Designing a nanobody against an EcoEI R protein C-terminal domain-containing protein

The target was a bacterial EcoEI R protein C-terminal domain-containing protein.

Target sequence, possibly a single domain: MPVRSNPARARARLEELLKGIAALRGSGPNPFDYDLWENRAREVLEAMYGPDSPEFARYAEAVLKRGRLPGVRGLEENMTLNIHGPWGILARLDRAETVLRQLLAELPSA

Starting nanobody sequence: QVQLVESGGGLVQSGDSLRLSCTASGRTSGIDFMGWYRQAPGKRRELVADITRKGSTLYADSVKGRFTISRDNTKDTVYLQMNSLKPEDTAVYYCNADDFRARKQYWGKGTQVTVSS

In silico complex, binder last:
Amino acid sequence: MPVRSNPARARARLEELLKGIAALRGSGPNPFDYDLWENRAREVLEAMYGPDSPEFARYAEAVLKRGRLPGVRGLEENMTLNIHGPWGILARLDRAETVLRQLLAELPSA
Amino acid sequence: QVQLVESGGGLVQSGDSLRLSCTASGRTSGIDFMGWYRQAPGKRRELVADITRKGSTLYADSVKGRFTISRDNTKDTVYLQMNSLKPEDTAVYYCNADDFRARKQYWGKGTQVTVSS
């Protein structure tokens, strides 16, 4: 994995996203708050790694917003995500947390 | 290359406000993050706040609720509004810009902020 230009910033941003997951679990996640968190996570990770990076691809796979839903292509803003199940909010948060912790562990030591 | 110029530092009283500015010039199109670090005498440089091009912010716990970072992409300028200043905020404040794709970051020369009790 190539070394990023600012590992301390990368660490701080990854840790902040992980705190957001913990907060969502603690408050009982709903689709609106999940979407706010996921949009922020996507924007930050794209800025850090680039849209074509393997790091961003791992995150995108974990949250499965497009193309991974079983054949469903409706307007995404009109769809309500379930809390449970393999494509529900909790499962998405579990997979995202795994990826974020892997990315954090892959950063060089200060 | 990119040059960063800070302004707005000074000597103020506890409880006062200051606004720092930092303008980037040169080849700025690749800069993803801009932000502020500070270094007090005898301490390591620490992140105070940063902001992405799209406006996503991060703050150190010690400044949350008192400091606000903002960015004007048309001027390549980042601002730090510092309210309710405390003596422990005394430091040299450095502007930082980060171009992750070029694997480069840039630093300003710093501006002194001194908060007397």
């Amino acid at each position: 994995m190539p070394v990023r230009s600012n590992p301390a910033r990368a660490r701080a941003r990854l840790e902040e996203l992980l705190k957001g997951i913990a907060a969502l679990r603690g408050s009982g996640p709903n689709p609106f708050d999940y979407d706010l968190w996921e949009n922020r996570a996507r924007e930050v990770l794209e800025a850090m790694y680039g849209p074509d990076s393997p790091e961003f691809a791992r995150y995108a796979e974990a949250v499965l917003k497009r193309g991974r839903l079983p054949g469903v292509r409706g307007l995404e803003e009109n769809m309500t995500l379930n809390i449970h199940g393999p494509w529900g909010i909790l499962a998405r948060l579990d997979r995202a947390e795994t990826v974020l912790r892997q990315l954090l562990a892959e950063l060089p030591s200060a | 290359q990119v040059q960063l110029v800070e302004s707005g530092g000074g000597l103020v009283q506890s409880g006062d406000s200051l606004r720092l500015s930092c303008t980037a010039s040169g080849r700025t199109s690749g800069i993803d993050f801009m932000g502020w670090y500070r270094q007090a005498p005898g301490k390591r440089r620490e992140l105070v706040a940063d902001i992405t091009r799209k406006g996503s912010t991060l703050y150190a716990d010690s400044v949350k609720g008192r400091f606000t970072i903002s960015r004007d992409n048309t001027k390549d300028t980042v601002y730090l509004q510092m309210n309710s200043l405390k003596p422990e905020d005394t430091a040299v404040y450095y502007c930082n810009a980060d171009d992750f794709r070029a694997r480069k970051q840039y630093w300003g020369k710093g501006t002194q902020v001194t908060v007397s009790s």

All complexes described here were modeled, and their binding outcomes were predicted rather than measured.

The first trial, D32L/D98Y, had a strongly negative predicted effect. In the starting nanobody, Asp32 in CDR1 only grazed the target's Ala47, while Asp98 in CDR3 made a hydrogen bond to target Ser5 and a salt bridge to Arg9. The variant could not be placed reliably, and neither substitution could be blamed alone.

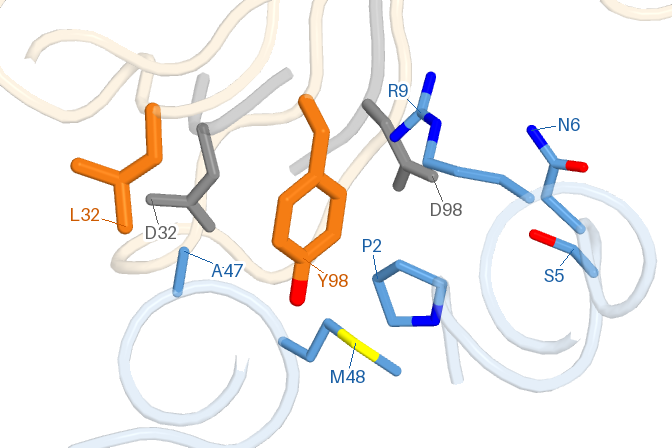
D32L and D98Y near target Ser5, Arg9 and Ala47, with old side chains gray, new ones orange and target residues blue. Here and below, any dashes link polar atoms that lie close in one sampled model; a bond that most other predictions lack is treated as absent in the text.

D50W, in CDR2, was computed to be very unfavorable. The binder's Asp50 had formed salt bridges with Arg9 and Arg13, neighbors on one face of a target helix. Tryptophan is bulky and cannot balance their charge, which may explain why no convincing binding pose emerged.

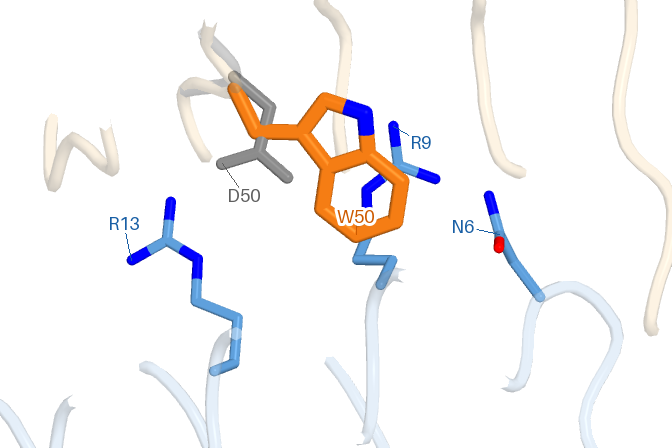
D50W overlaid on the parent's pose, beside target Arg9 and Arg13.

D32T/Q105D ranked higher and became the new parent. The binder's Thr32 settled against target Ala47 and hydrogen-bonded to its backbone. In CDR3, Asp105 only brushed target Ser5 and Asn6, to which glutamine had made hydrogen bonds. The new bond to Ala47 was a plausible source of the gain, though this trial did not separate the substitutions.

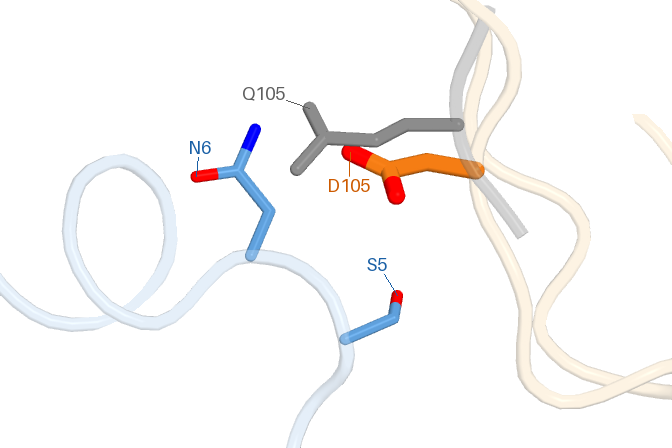
Q105D beside target Ser5 and Asn6.

N96T/D98E, both in CDR3, was predicted to destabilize the complex greatly. The binder's Thr96 kept a hydrogen bond to target Arg9, and Glu98 gave up Ser5 but paired with both Arg9 and Arg13. The cost may have arisen elsewhere, since binder Thr32 lost its backbone bond and Phe33 came away from target Arg9.

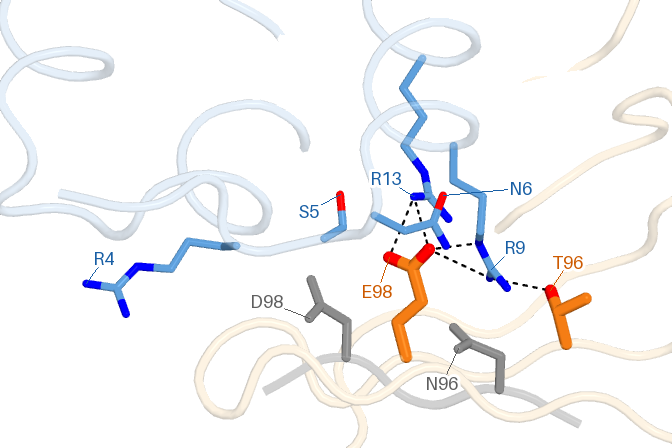
N96T and D98E near target Ser5, Arg9 and Arg13.

D50Q ranked far lower. In this parent, Asp50 formed a salt bridge with target Arg13, and with glutamine there the complex had no dependable model. A longer, neutral polar group apparently could not stand in for the carboxylate.

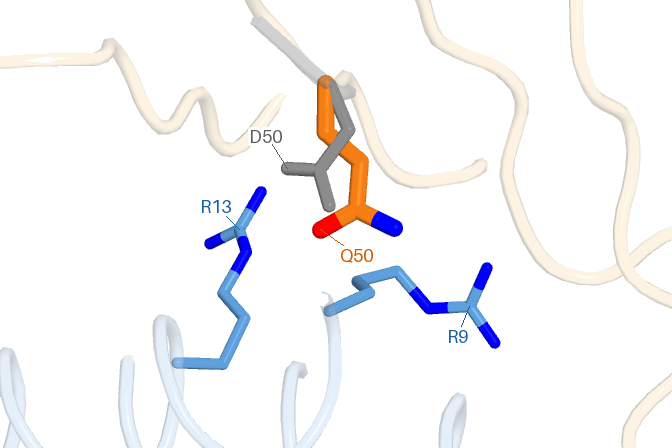
D50Q overlaid on the parent's pose, facing target Arg9 and Arg13.

The CDR2 pair D50L/G55I was predicted to be very harmful. Leucine removed the charge facing target Arg13, and isoleucine added bulk where the binder's Gly55 had lightly touched target Glu43. Either could have contributed, and there was no reliable pose to inspect.

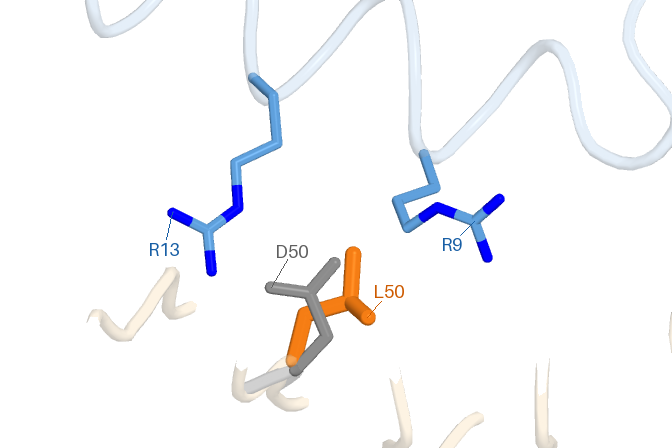
D50L superimposed on the parent's pose, with target Arg9 and Arg13.

For D98K, the predicted effect was strongly negative. The substitution replaced the binder's partner for target Ser5 and Arg9 with a long, positive side chain. Repulsion from the arginine was a likely cause, although the variant's placement remained uncertain.

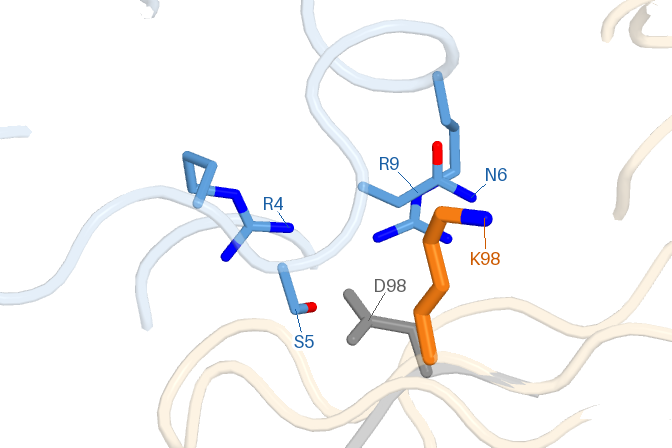
D98K overlaid on the parent's pose, near target Arg4, Ser5 and Arg9.

F100Y, in CDR3, was predicted to stabilize the complex and was carried forward. The binder's Phe100 had rested on target Tyr49 and Gly50, where a helix gives way to a loop. Tyrosine kept those contacts and also reached Pro51, while binder Asn96 gained a hydrogen bond to target Asn6. The added hydroxyl may have helped by extending the ring's reach.

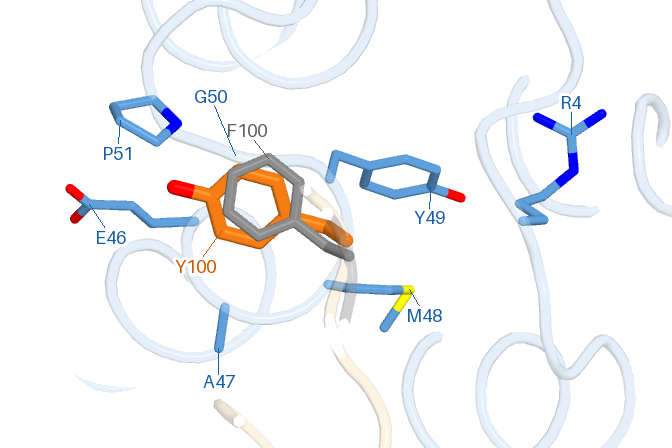
F100Y beside target Tyr49, Gly50 and Pro51.

D50T/Y100K ranked far below this new parent. It removed both the binder's acid facing target Arg9 and Arg13 and its ring lying along target Tyr49 to Pro51. No trustworthy pose was found, and the two losses could not be weighed separately.

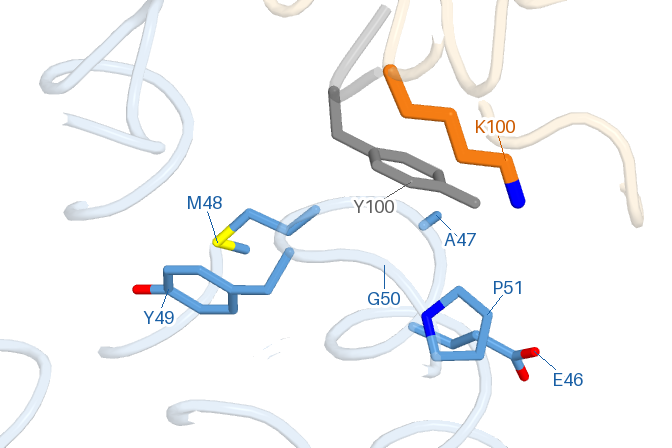
Y100K superimposed on the parent's pose, near target Tyr49, Gly50 and Pro51.

K54Y, in CDR2, was computed to be unfavorable. Old and new side chains both lay against target Glu43, so the contacts offered no clear explanation. Lysine's positive charge may simply have suited the acidic patch of Glu43 and Glu46 better.

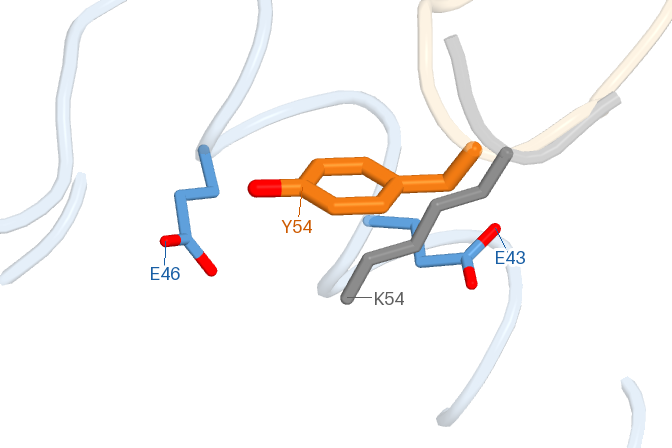
K54Y beside target Glu43 and Glu46.

F33G/K54T was predicted to be severely destabilizing. The binder's Phe33, in CDR1, had spanned target Arg9, Arg13, Ala47 and Met48, and glycine left no side chain to fill that space. Threonine also removed the binder's charge near target Glu43. The variant found no credible pose, perhaps owing to both changes.

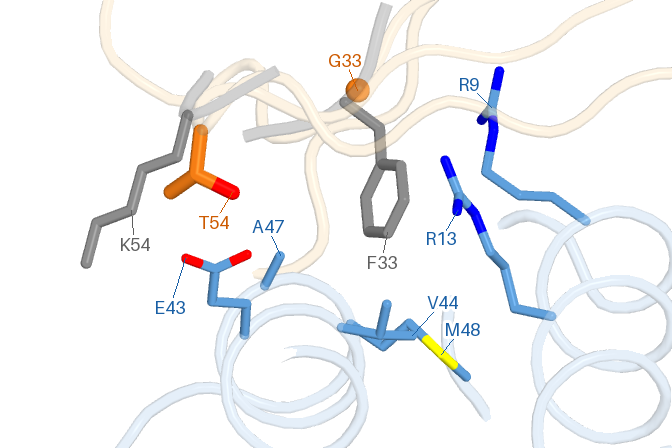
F33G and K54T with target Arg9, Arg13, Glu43, Ala47 and Met48.

F33V/I51E also ranked far lower. The binder's Val33 still touched target Arg9 but fell short of Arg13, Ala47 and Met48. Position 51, in CDR2, hardly met target Arg13 before or after. Lost packing was the more visible explanation, though putting a charge in place of isoleucine could also have unsettled the nanobody.

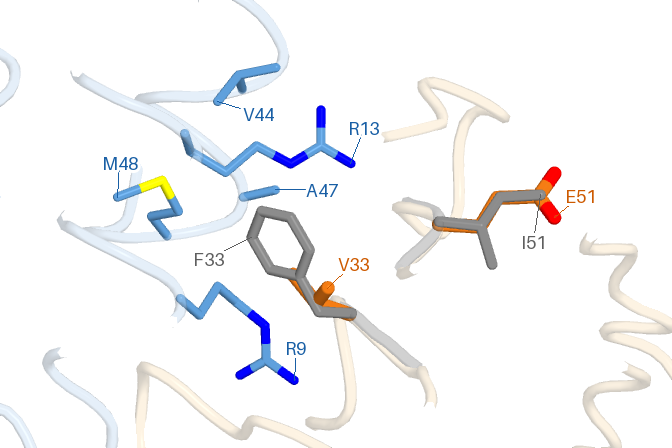
F33V and I51E near target Arg9, Arg13, Ala47 and Met48.

The computed effect of K54R/L58T, both in CDR2, was highly unfavorable. The binder's Arg54 lay against target Glu43 as lysine had. Its Leu58 had covered target Ala12, Arg13 and Glu16, whereas threonine stayed packed only against Arg13, while hydrogen-bonding to it and Glu16. Those bonds may have been poor compensation for the lost nonpolar surface.

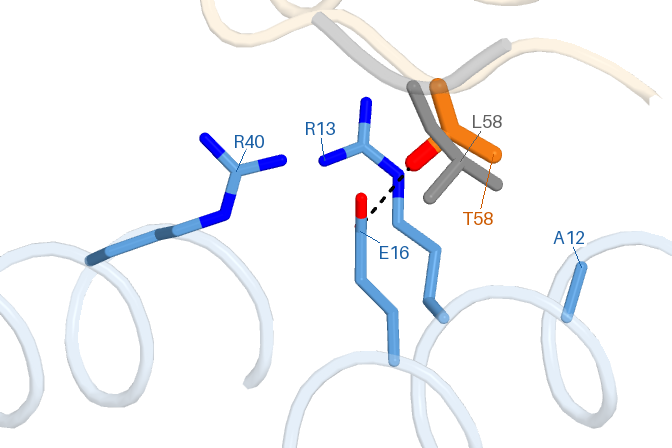
L58T beside target Ala12, Arg13 and Glu16.

S56T/N96Y was predicted to be very harmful. In CDR2, the binder's Ser56 had hydrogen-bonded to target Arg13 and Arg40, while threonine leaned on Arg40 and Val44 and bonded to Glu43. The binder's Tyr96 traded bonds to target Asn6 and Arg9 for one to Arg13, and pressed against Arg9. Binder Phe33 and Asp50 both lost their hold on that arginine, suggesting that added bulk had disturbed the surrounding network.

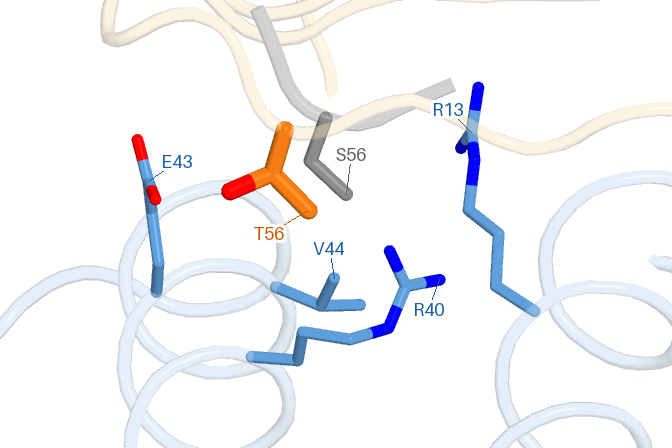
S56T among target Arg13, Arg40, Glu43 and Val44.

L58R had a large negative predicted effect. The new arginine formed a salt bridge with target Glu16 but gave up leucine's contacts with Ala12 and Arg13. The nanobody shifted, its Thr32 losing the bond to target Ala47 and its Phe33 leaving target Arg9 and Met48. New contacts, including one between binder Asp50 and target Arg40, apparently did not repay those losses.

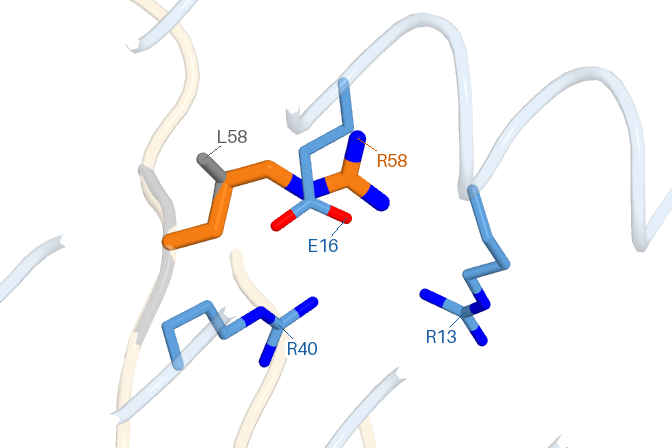
L58R near target Arg13, Glu16 and Arg40, with the parent overlaid on the new pose.

D98Q/Y100Q was predicted to be harmless, ranking about level with the parent, which was kept. The binder's Gln98 lay against target Arg9 without a salt bridge, and Gln100 still touched target Tyr49 and Gly50. Meanwhile, binder Asp105 took over the hydrogen bond to target Ser5 and the salt bridge to Arg9, which probably cushioned the change.

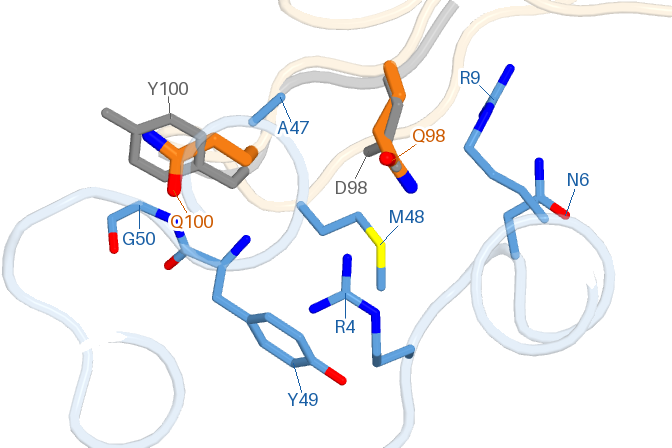
D98Q and Y100Q with target Arg9, Tyr49 and Gly50.

D98G was likewise computed to be roughly neutral and was not adopted. Glycine scarcely reached target Arg9, but the binder's Asp105 again bonded to target Ser5 and Arg9. Asp98 thus seemed dispensable in this parent when a nearby acid could take its role and its replacement did not interfere.

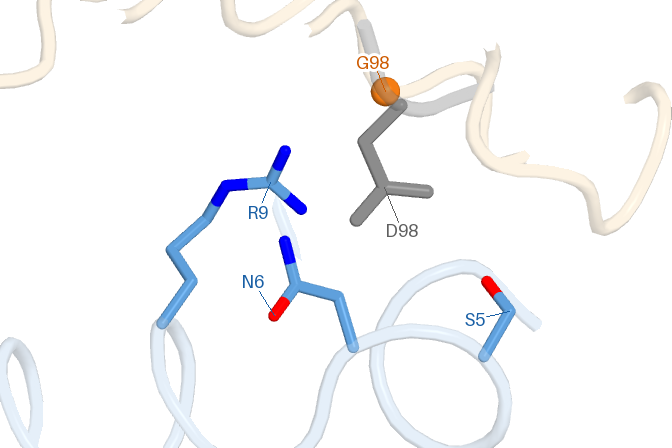
D98G near target Ser5, Asn6 and Arg9.

D50E/L58Y ranked far lower. The binder's Glu50 preserved the salt bridges to target Arg9 and Arg13, but its Tyr58 touched only target Glu16. Binder Ser56 also lost its bonds to target Arg13, and Phe33 its contact with Arg9. Keeping the charge was not enough, possibly because one or both larger side chains fitted poorly.

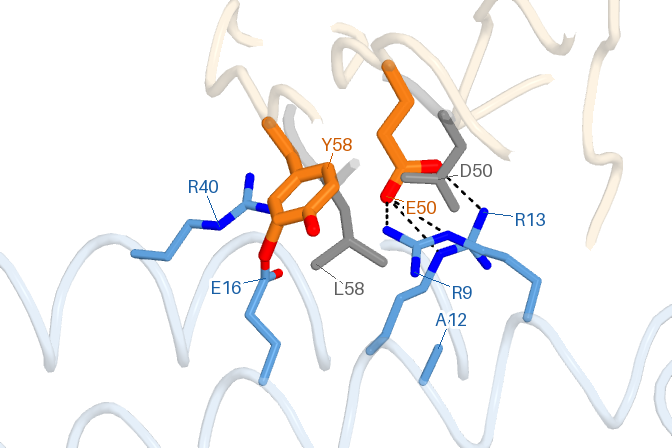
D50E and L58Y with target Arg9, Ala12, Arg13 and Glu16.

T32V was predicted to destabilize the complex. Valine has nearly the shape of threonine and still rested on target Ala47, but it lacked the hydroxyl needed to bond to the backbone. This close comparison suggested that the hydrogen bond itself was useful.

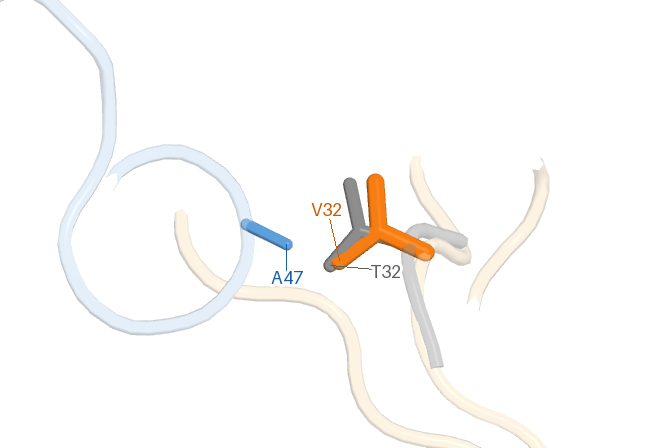
T32V beside target Ala47.

The best design overall was D32T/F100Y/Q105D. It ranked far higher than the starting nanobody, and its interface was predicted with moderate confidence.

Final sequence: QVQLVESGGGLVQSGDSLRLSCTASGRTSGITFMGWYRQAPGKRRELVADITRKGSTLYADSVKGRFTISRDNTKDTVYLQMNSLKPEDTAVYYCNADDYRARKDYWGKGTQVTVSS

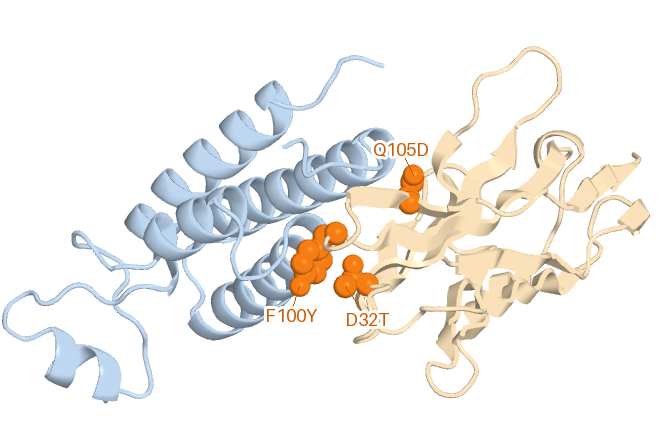
The final complex, with the target pale blue, the binder pale orange and the D32T, F100Y and Q105D side chains as orange spheres.

The predictions favored a binder built around the target's Arg9 and Arg13. On the nanobody, that meant a short acid at position 50 to pair with them, an aromatic ring at 33 to span them and target Ala47 and Met48, and leucine at 58 along the helix. Small polar residues at binder positions 56 and 96 supplied the surrounding hydrogen bonds, and an aspartate at either 98 or 105 could serve target Ser5 and Arg9. Toward the edges, the models preferred threonine's hydroxyl at binder position 32, tyrosine over phenylalanine at 100, and lysine over tyrosine at 54.

The predictions argued against replacing the binder's Asp50 or putting a positive charge at 98 or 58. Variants that shrank its Phe33 or enlarged positions 56 and 96 also fared poorly, though that evidence came only from paired substitutions. New salt bridges and hydrogen bonds did not pay off when they came at the expense of the existing fit around the target's arginines.